# Designing a minibinder against the active-site face of a thioredoxin

The most distinctive residue at this site is a cysteine, the first of the pair that thioredoxins use to reduce disulfide bonds in other proteins. Around it lies a mostly greasy surface of isoleucine, proline, methionine and alanine, with two arginines adding positive charge. The target is a thioredoxin from a candidate bacterial phylum, and the binder is a 78-residue helical minibinder. The structures are computed, and so is every verdict on whether a change helps, hurts or does nothing; none of it is measured, and whether any of these designs really binds is unknown.

Target sequence: MKEQESATADNPLSKALKSKRPVLADFGRGTCIPCKMMQPILEKLQKEYAGKAEVLIIDVGEYAALARKYKIMMIPTQIFFDPSGKEVYRHQGFMPEQDIIAQLKKMGVE

Starting binder: DEEEEAAKVLRKIIRLLKEIQRRSPSPAIINQASGLQSAIEFFLEEVANGGVSKSEIRRYSRYYQRRAKEILEAAKAE

Folding the sequences together gives this model.
């Protein structure tokens, strides 16, 4: 069961950026085929990278203002942020697990 | 007026993307068309909710038209 936090309950990305760890945010929607393909990859990586990087699955319908802020024009879109909160890379469409792992390694994450 | 015309164009694109998804034997093309369809549907919801400026409507509509052409051309090449 999902638990909402007080001041940041509506914006999970801003909360993750405060962690000072690299962040991967996937912007998608559960009805799109490549978004569905991303889901098991992202859930696996969430577990594998716990404590090392934040891996977020963001529904654009649920967080429309956030999606607009980051200029999400295509879904799914993956945005990578360094520990300082700076966007360093984004990819549009389905992103294979091996490419995600490679990008995290470039950012110093094992 | 301008919003209404963009919506007409984008709804035609959605119909094209649905047809590509039905006919294409390529999972890659199906995935691209599915993602673009969903992005356009989200965008149209945001336009209807008043969350998109006129300049954004023009810019996003041009982007979606370009992406749809690319997917259609890839589908024709198979």
């Amino acid at each position: 069961m999902k638990e909402q936090e007080s001041a940041t309950a509506d914006n999970p990305l801003s909360k993750a950026l405060k962690s000072k760890r690299p962040v991967l945010a996937d912007f998608g929607r559960g009805t799109c085929i490549p978004c569905k393909m991303m889901q098991p990859i992202l859930e696996k990586l969430q577990k594998e990278y716990a404590g090392k990087a934040e891996v977020l699955i963001i529904d654009v319908g649920e967080y429309a203002a956030l999606a607009r802020k980051y200029k999400i024009m295509m879904i799914p879109t993956q945005i990578f942020f360094d520990p300082s909160g700076k966007e360093v890379y984004r990819h549009q469409g389905f992103m294979p697990e091996q490419d995600i792992i490679a990008q995290l390694k470039k950012m110093g994450v094992e | 007026d301008e919003e209404e015309e963009a919506a007409k164009v984008l709804r035609k694109i959605i119909r094209l993307l649905k047809e590509i998804q039905r006919r294409s034997p390529s999972p890659a093309i199906i995935n691209q068309a599915s993602g673009l369809q969903s992005a356009i549907e989200f965008f149209l919801e945001e336009v209807a909710n008043g969350g998109v400026s006129k300049s954004e409507i023009r810019r996003y509509s041009r982007y979606y038209q370009r992406r749809a052409k690319e997917i259609l051309e890839a589908a024709k090449a198979e």

In the starting model, the binder's second helix lies along the site. Its Phe42 covers target Val60, Ala64 and Ala67, its Glu45 pairs with target Arg29, and its Leu36 rests on target Met74. The third helix brings three tyrosines, 60, 63 and 64, to target Met73. Each step below makes two changes to the running best.

The first step changes phenylalanine 42 to histidine and tyrosine 63 to phenylalanine. Phe42 fills the patch just described; Tyr63 packs on target Met73 and hydrogen-bonds to target Gln92. Following both changes, how does the binder compare with the running best in its binding to the target?

Prediction: it binds worse, so the start stays the running best. His42 gains a hydrogen bond to target Arg29 but keeps only Val60 from the greasy patch, while Phe63 packs on Met73 and Met74. The loss of cover over the two alanines is a likely reason.

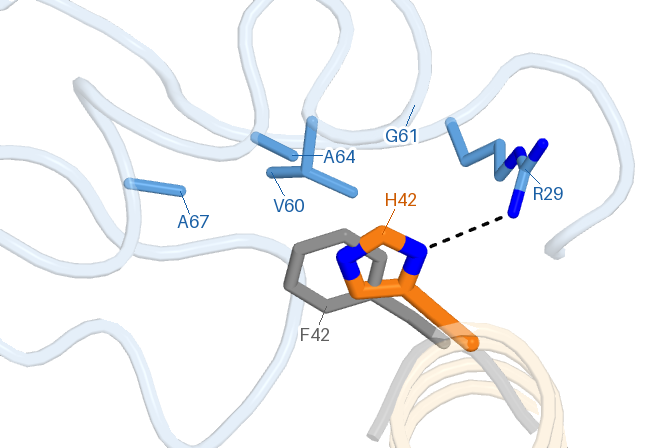
Phenylalanine 42 to histidine, old side chain gray and new one orange, near target Arg29, Val60, Ala64 and Ala67 in blue. Throughout, dashed lines are the polar contacts of just the one model drawn; the text counts only contacts that most of the models share.

Next come glutamate 45 to histidine, which removes the partner of target Arg29, and arginine 59 to serine, on the third helix, where the arginine only grazes target Met73. Is this variant predicted to bind the target more strongly?

Prediction: no, it appears to bind far more weakly, and the running best stands. His45 makes no lasting contact and Ser59 still only grazes Met73. Probably the missing negative charge opposite Arg29 matters.

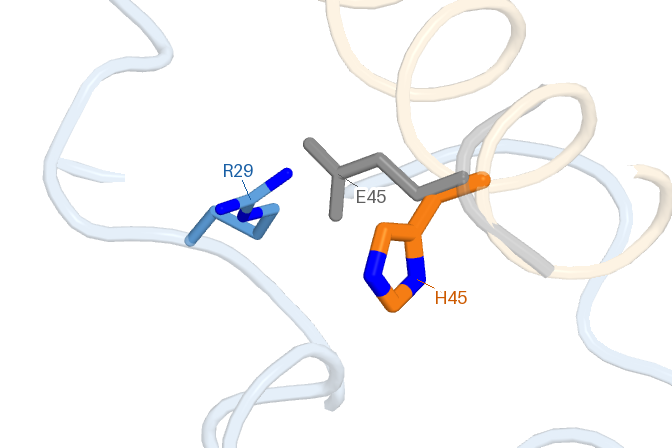
Glutamate 45 to histidine, beside target Arg29.

The next step pairs leucine 36 to alanine with glutamate 45 to lysine. Leu36 packs on target Met74, and Glu45 again holds Arg29. In the computational model, do these changes tighten or loosen the complex?

Prediction: they loosen it greatly, and neither is kept. Ala36 still meets Met74, and the binder's Tyr64 and Arg67 now lean on it too, but Lys45 holds nothing steadily. A positive side chain facing a positive arginine is a plausible cause.

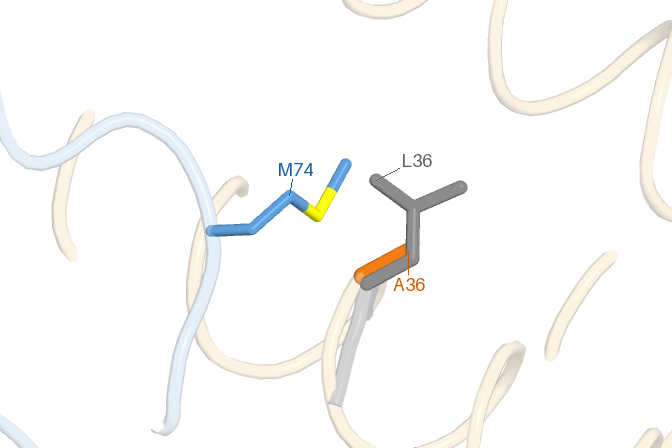
Leucine 36 to alanine, beside target Met74.

Now glycine 35 changes to glutamine and serine 38 to arginine. Both sit in the second helix: Gly35 lies lightly against target Cys32, Pro34, Met74 and Ile75, and Ser38 packs on Ile75. Following these changes, how does the binder compare with the running best?

Prediction: it binds far worse, and the running best is unchanged. The model finds no reliable placement for either new side chain, so contacts cannot explain the result. Crowding by two much larger side chains is a reasonable guess.

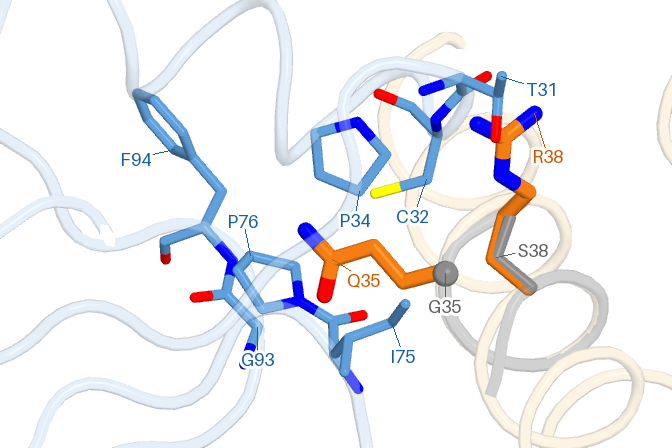
Glycine 35 to glutamine and serine 38 to arginine, laid onto the earlier design's pose, near target Cys32, Pro34 and Ile75.

Position 42 returns with phenylalanine 42 to isoleucine, alongside tyrosine 60 to glutamine. Phe42 covers Val60, Ala64 and Ala67 of the target; Tyr60 packs on its Met73. Is this variant predicted to bind more strongly?

Prediction: no, it appears to bind far more weakly, and it is set aside. Ile42 touches target Arg29 and Val60 but not the alanines, and Gln60 stays on Met73. Nearby, Tyr63 loses its bond to Gln92 and Tyr64 its packing on Met73. As with histidine, lost cover over the alanines may contribute.

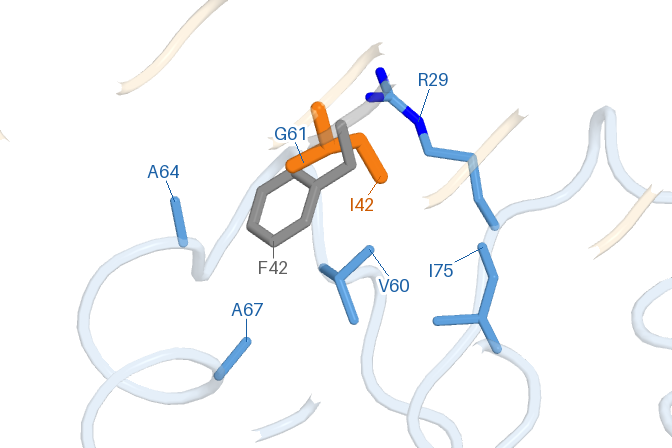
Phenylalanine 42 to isoleucine, near target Arg29, Val60, Ala64 and Ala67.

The next step changes glutamine 32 to alanine and glutamate 46 to tyrosine. Gln32 makes slight contact with target Met74, and Glu46 slight contact with Ala64 and Arg68. Do these changes tighten or loosen the modelled complex?

Prediction: they loosen it, so both are dropped. Ala32 is as marginal as before, while Tyr46 packs more fully on Ala64 and Arg68. The contacts do not explain the result, though losing a negative charge near Arg68 could play a part.

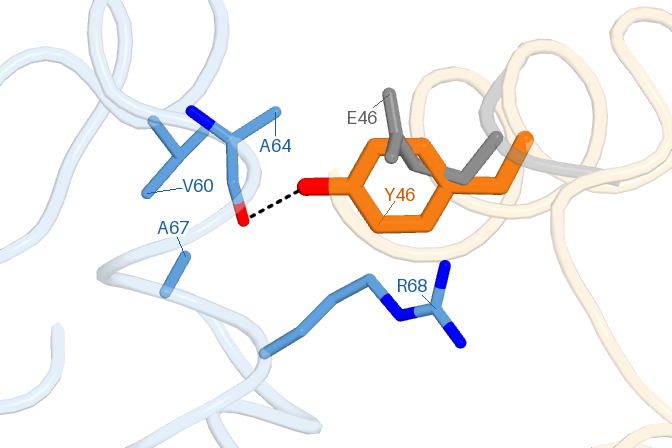
Glutamate 46 to tyrosine, near target Ala64 and Arg68.

Proline 27 to lysine comes with glycine 51 to glutamate. Pro27 has no steady contact with the target; Gly51, in the loop after the second helix, uses its backbone to hydrogen-bond to target Arg68. How does this binder compare with the running best?

Prediction: it binds better and becomes the running best, carrying Lys27 and Glu51 forward. Lys27 packs on target Met37, and Glu51 packs on Arg68 and forms a salt bridge with it. The binder's Ala39 also reaches Ile75, and Arg67 reaches Met74. Opposite charges at Arg68 may help, but the step does not separate the two changes.

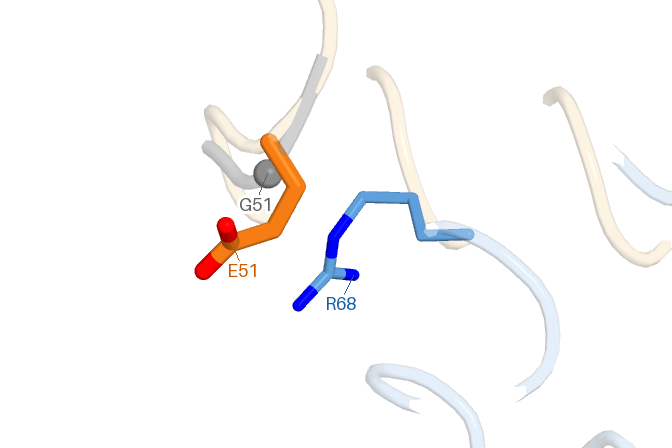
Glycine 51 to glutamate, beside target Arg68.

The new Glu51 is tested at once: glutamate 51 to alanine, with tyrosine 63 to phenylalanine. Glu51 holds Arg68, and Tyr63 packs on target Met73 and Met74 while bonding to Gln92. Is this variant predicted to bind more strongly?

Prediction: no, it appears comparable, and the running best stays. Ala51 still packs on Arg68 without the salt bridge, and Phe63 keeps both methionines without the hydrogen bond. Arg67 loses Met74. Perhaps neither polar link counts for much, though offsetting effects are possible.

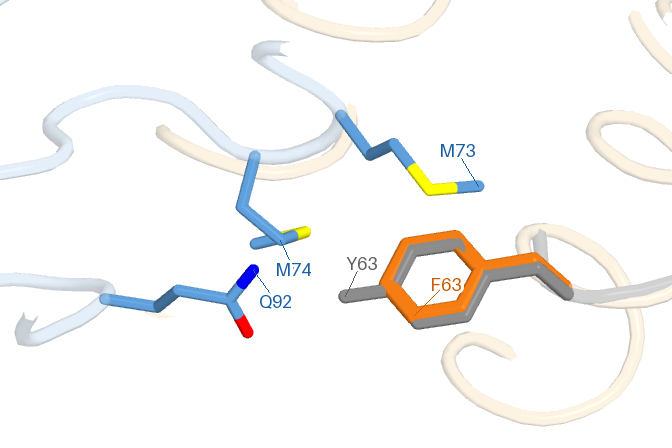
Tyrosine 63 to phenylalanine, near target Met73, Met74 and Gln92.

Next are glutamate 41 to valine and arginine 67 to alanine. Glu41 only brushes target Arg29; Arg67, on the third helix, packs on Met74. Do they tighten or loosen the complex?

Prediction: they loosen it, and neither is kept. Val41 brushes Arg29 just as lightly, but Ala67 has no steady contact. Ala39 also loses Ile75, and Tyr63 loses Met74. Alanine is probably too short to replace arginine's cover on Met74.

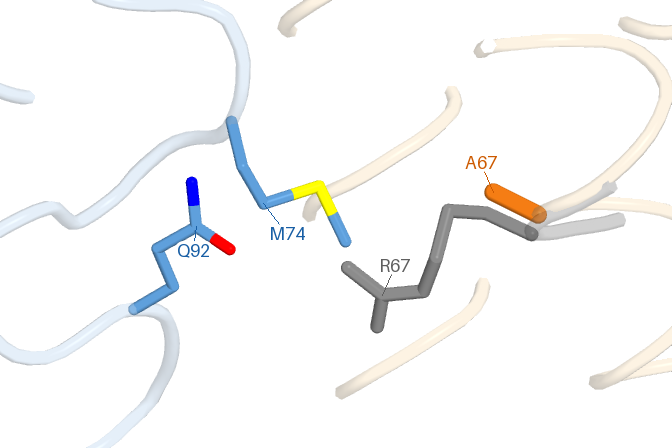
Arginine 67 to alanine, near target Met74 and Gln92.

Two neighbouring acids change together: glutamate 45 to leucine and glutamate 46 to serine. In the running best, Glu45 pairs with target Arg29 and Glu46 with Arg68. Following this, how does the binder compare?

Prediction: it binds far worse, and the running best holds. Leu45 finds no steady contact and Ser46 only skims Arg68; Ala39 and Arg67 also lose their packing on Ile75 and Met74. Removing two negative charges that face two arginines is a likely cause.

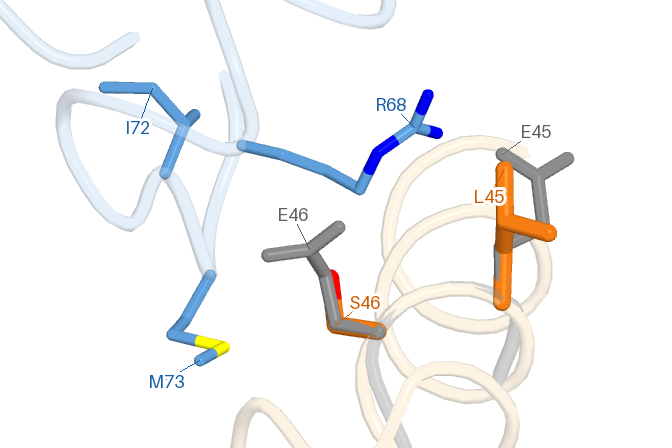
Glutamate 46 to serine and glutamate 45 to leucine, the old binder laid onto the new pose, near target Arg68.

A close relative follows: glutamate 45 to leucine again, now with glutamate 46 to leucine. The same two salt bridges are at stake. Is this variant predicted to bind more strongly?

Prediction: no, it appears to bind far more weakly, and it is not carried forward. Leu45 grazes Arg29, and Leu46 packs on Arg68 while Glu51 loses its packing there. Greasy contact seems a poor substitute for opposite charge.

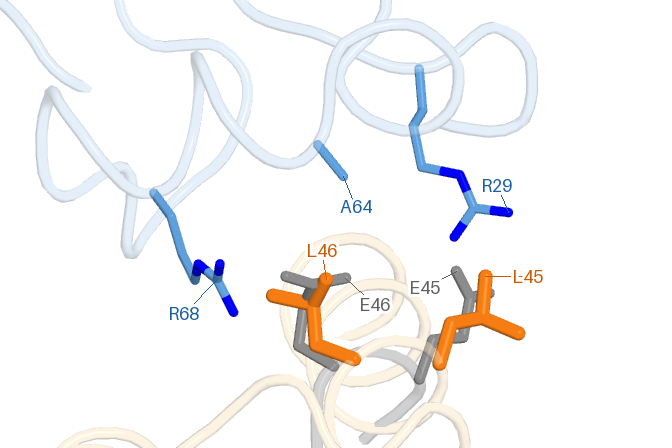
Glutamate 46 to leucine and glutamate 45 to leucine, near target Arg29, Ala64 and Arg68.

Serine 34 now changes to valine and arginine 67 to methionine. The side chain of Ser34 hydrogen-bonds to the backbone of target Ile33 and packs on that residue; Arg67 packs on Met74. Do these changes tighten or loosen the complex?

Prediction: they loosen it greatly, leaving the running best in place. Neither new side chain settles into a trustworthy position, so the contacts say little. Valine's side chain cannot make serine's hydrogen bond, which may be part of the cost.

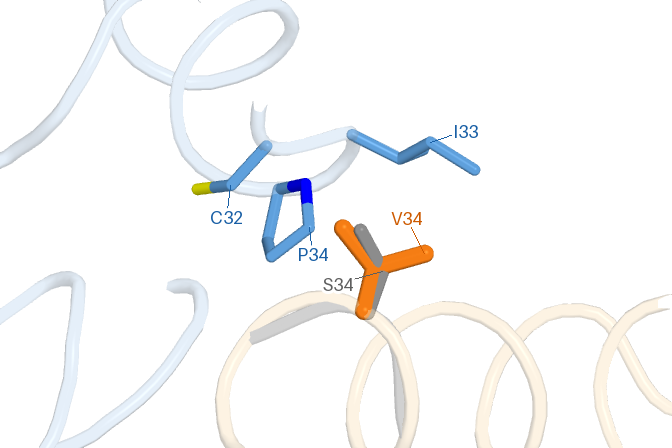
Serine 34 to valine, laid onto the earlier design's pose, near target Cys32, Ile33 and Pro34.

The next step takes phenylalanine 42 to tyrosine and tyrosine 63 to asparagine. Phe42 covers Val60 and the two alanines; Tyr63 packs on Met73 and Met74 and bonds to Gln92. How does the result compare with the running best?

Prediction: it binds far worse, and both changes are dropped. Tyr42 keeps only Val60, and Asn63 holds nothing steadily. Ser38 gains packing on target Cys32, while Ala39 loses Ile75. Asparagine's small, polar side chain probably suits the methionines poorly.

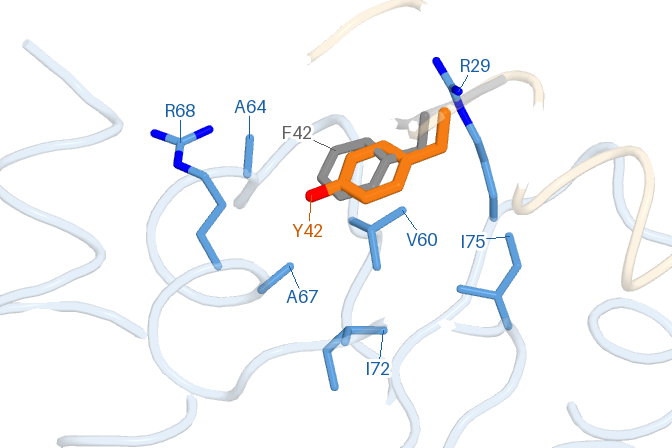
Phenylalanine 42 to tyrosine, near target Val60, Ala64 and Ala67.

Valine 52 to leucine joins tyrosine 60 to arginine. Val52, in the loop, has no steady target contact, and Tyr60 packs on Met73. Is this variant predicted to bind more strongly?

Prediction: yes, it appears to bind more strongly, and Leu52 and Arg60 enter the running best. Yet Leu52 still touches nothing steadily and Arg60 packs on Met73 as tyrosine did. The contacts do not explain the gain, nor show which change brings it.

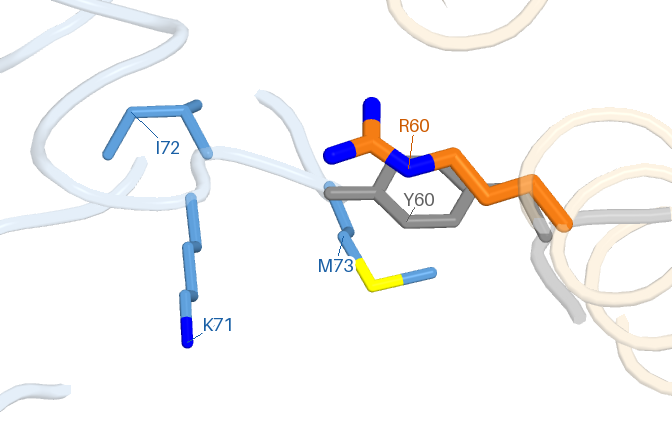
Tyrosine 60 to arginine, near target Lys71, Ile72 and Met73.

Asparagine 49 to lysine comes with tyrosine 63 to phenylalanine. Asn49, near the end of the second helix, has no steady contact; Tyr63 packs on Met73 and Met74. Do these tighten or loosen the complex?

Prediction: neither; the modelled complex is about as strong, and the running best stays. Phe63 keeps both methionines. Lys49 sits close to target Arg68, a pairing of like charges that might be expected to hurt, but no clear cost appears.

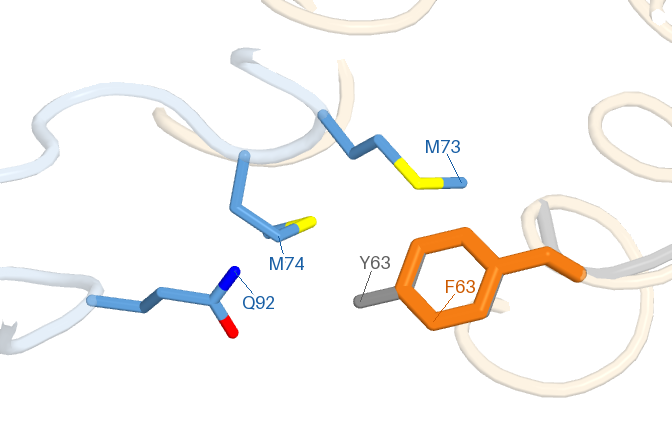
Tyrosine 63 to phenylalanine, in the binder carrying Lys49, near target Met73, Met74 and Gln92.

Now phenylalanine 43 changes to tyrosine and tyrosine 64 to alanine. Phe43 has no steady contact, while Tyr64 packs on Met73 and its side chain hydrogen-bonds to that residue's backbone. How does the binder compare?

Prediction: it binds worse, and the running best is kept. Tyr43 takes over both roles at Met73, and Tyr63 bonds to Gln92, but Ala64 contacts nothing steadily and Ala39 loses Ile75. The contacts look largely traded, so they do not fully explain the drop.

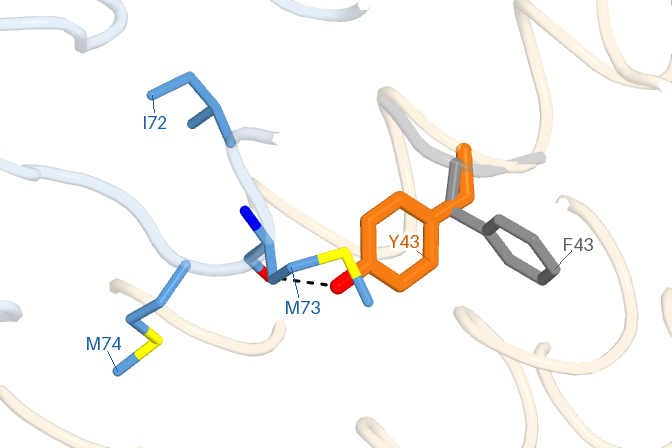
Phenylalanine 43 to tyrosine, near target Ile72, Met73 and Met74.

The last step changes arginine 59 to glutamate and tyrosine 63 to phenylalanine. Arg59 has no steady contact, and Tyr63 packs on Met73 and Met74. Is this variant predicted to bind more strongly?

Prediction: no, it appears comparable, and it does not replace the running best. Glu59 still makes no steady contact, and Phe63 packs as tyrosine did. That fits a position facing away from the main contacts and an aromatic ring doing most of the work at 63.

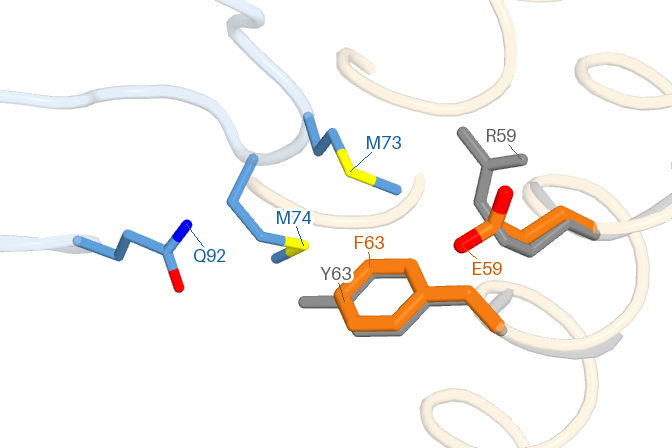
Tyrosine 63 to phenylalanine and arginine 59 to glutamate, near target Met73, Met74 and Gln92.

The overall best is therefore the binder with Lys27, Glu51, Leu52 and Arg60, predicted to bind better than the start.

Final binder: DEEEEAAKVLRKIIRLLKEIQRRSPSKAIINQASGLQSAIEFFLEEVANGELSKSEIRRRSRYYQRRAKEILEAAKAE

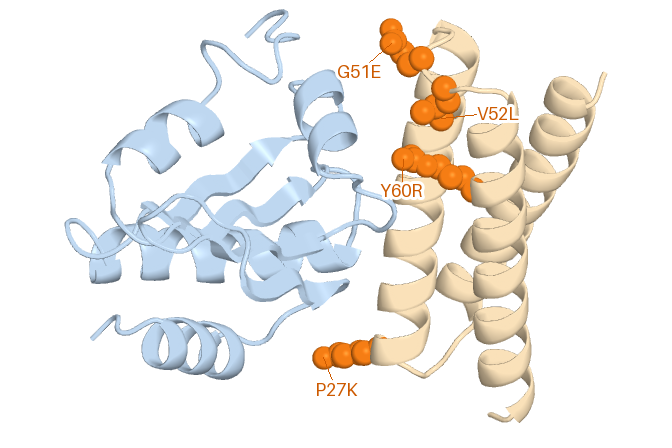
The whole final complex, target pale blue and binder pale orange, with side chains that differ from the start as orange spheres.

What does this target want from a binder? The predictions favor a large aromatic side chain at 42, specifically phenylalanine: histidine, isoleucine and tyrosine all lose the target's alanines and all fare worse, though always alongside a second change. They favor glutamate at 45, facing Arg29; histidine, lysine and leucine there all come with large predicted losses. Glutamate at 46, near Arg68, also looks worth keeping, while the acid at 51 is less certain, since alanine there costs nothing clear.

Against Met73 and Met74, the predictions favor an aromatic ring at 63, where phenylalanine does about as well as tyrosine in most pairings and asparagine looks poor. Tyrosine at 64 and arginine at 67 seem worth keeping, and 60 accepts arginine. Near Cys32, Ile33 and Ile75, small residues at 35 and 38 and serine at 34 are the safer choice. Avoid bulk there, positive charge opposite Arg29, and greasy replacements for the acids. Because every step joins two changes, these remain leanings, not proofs.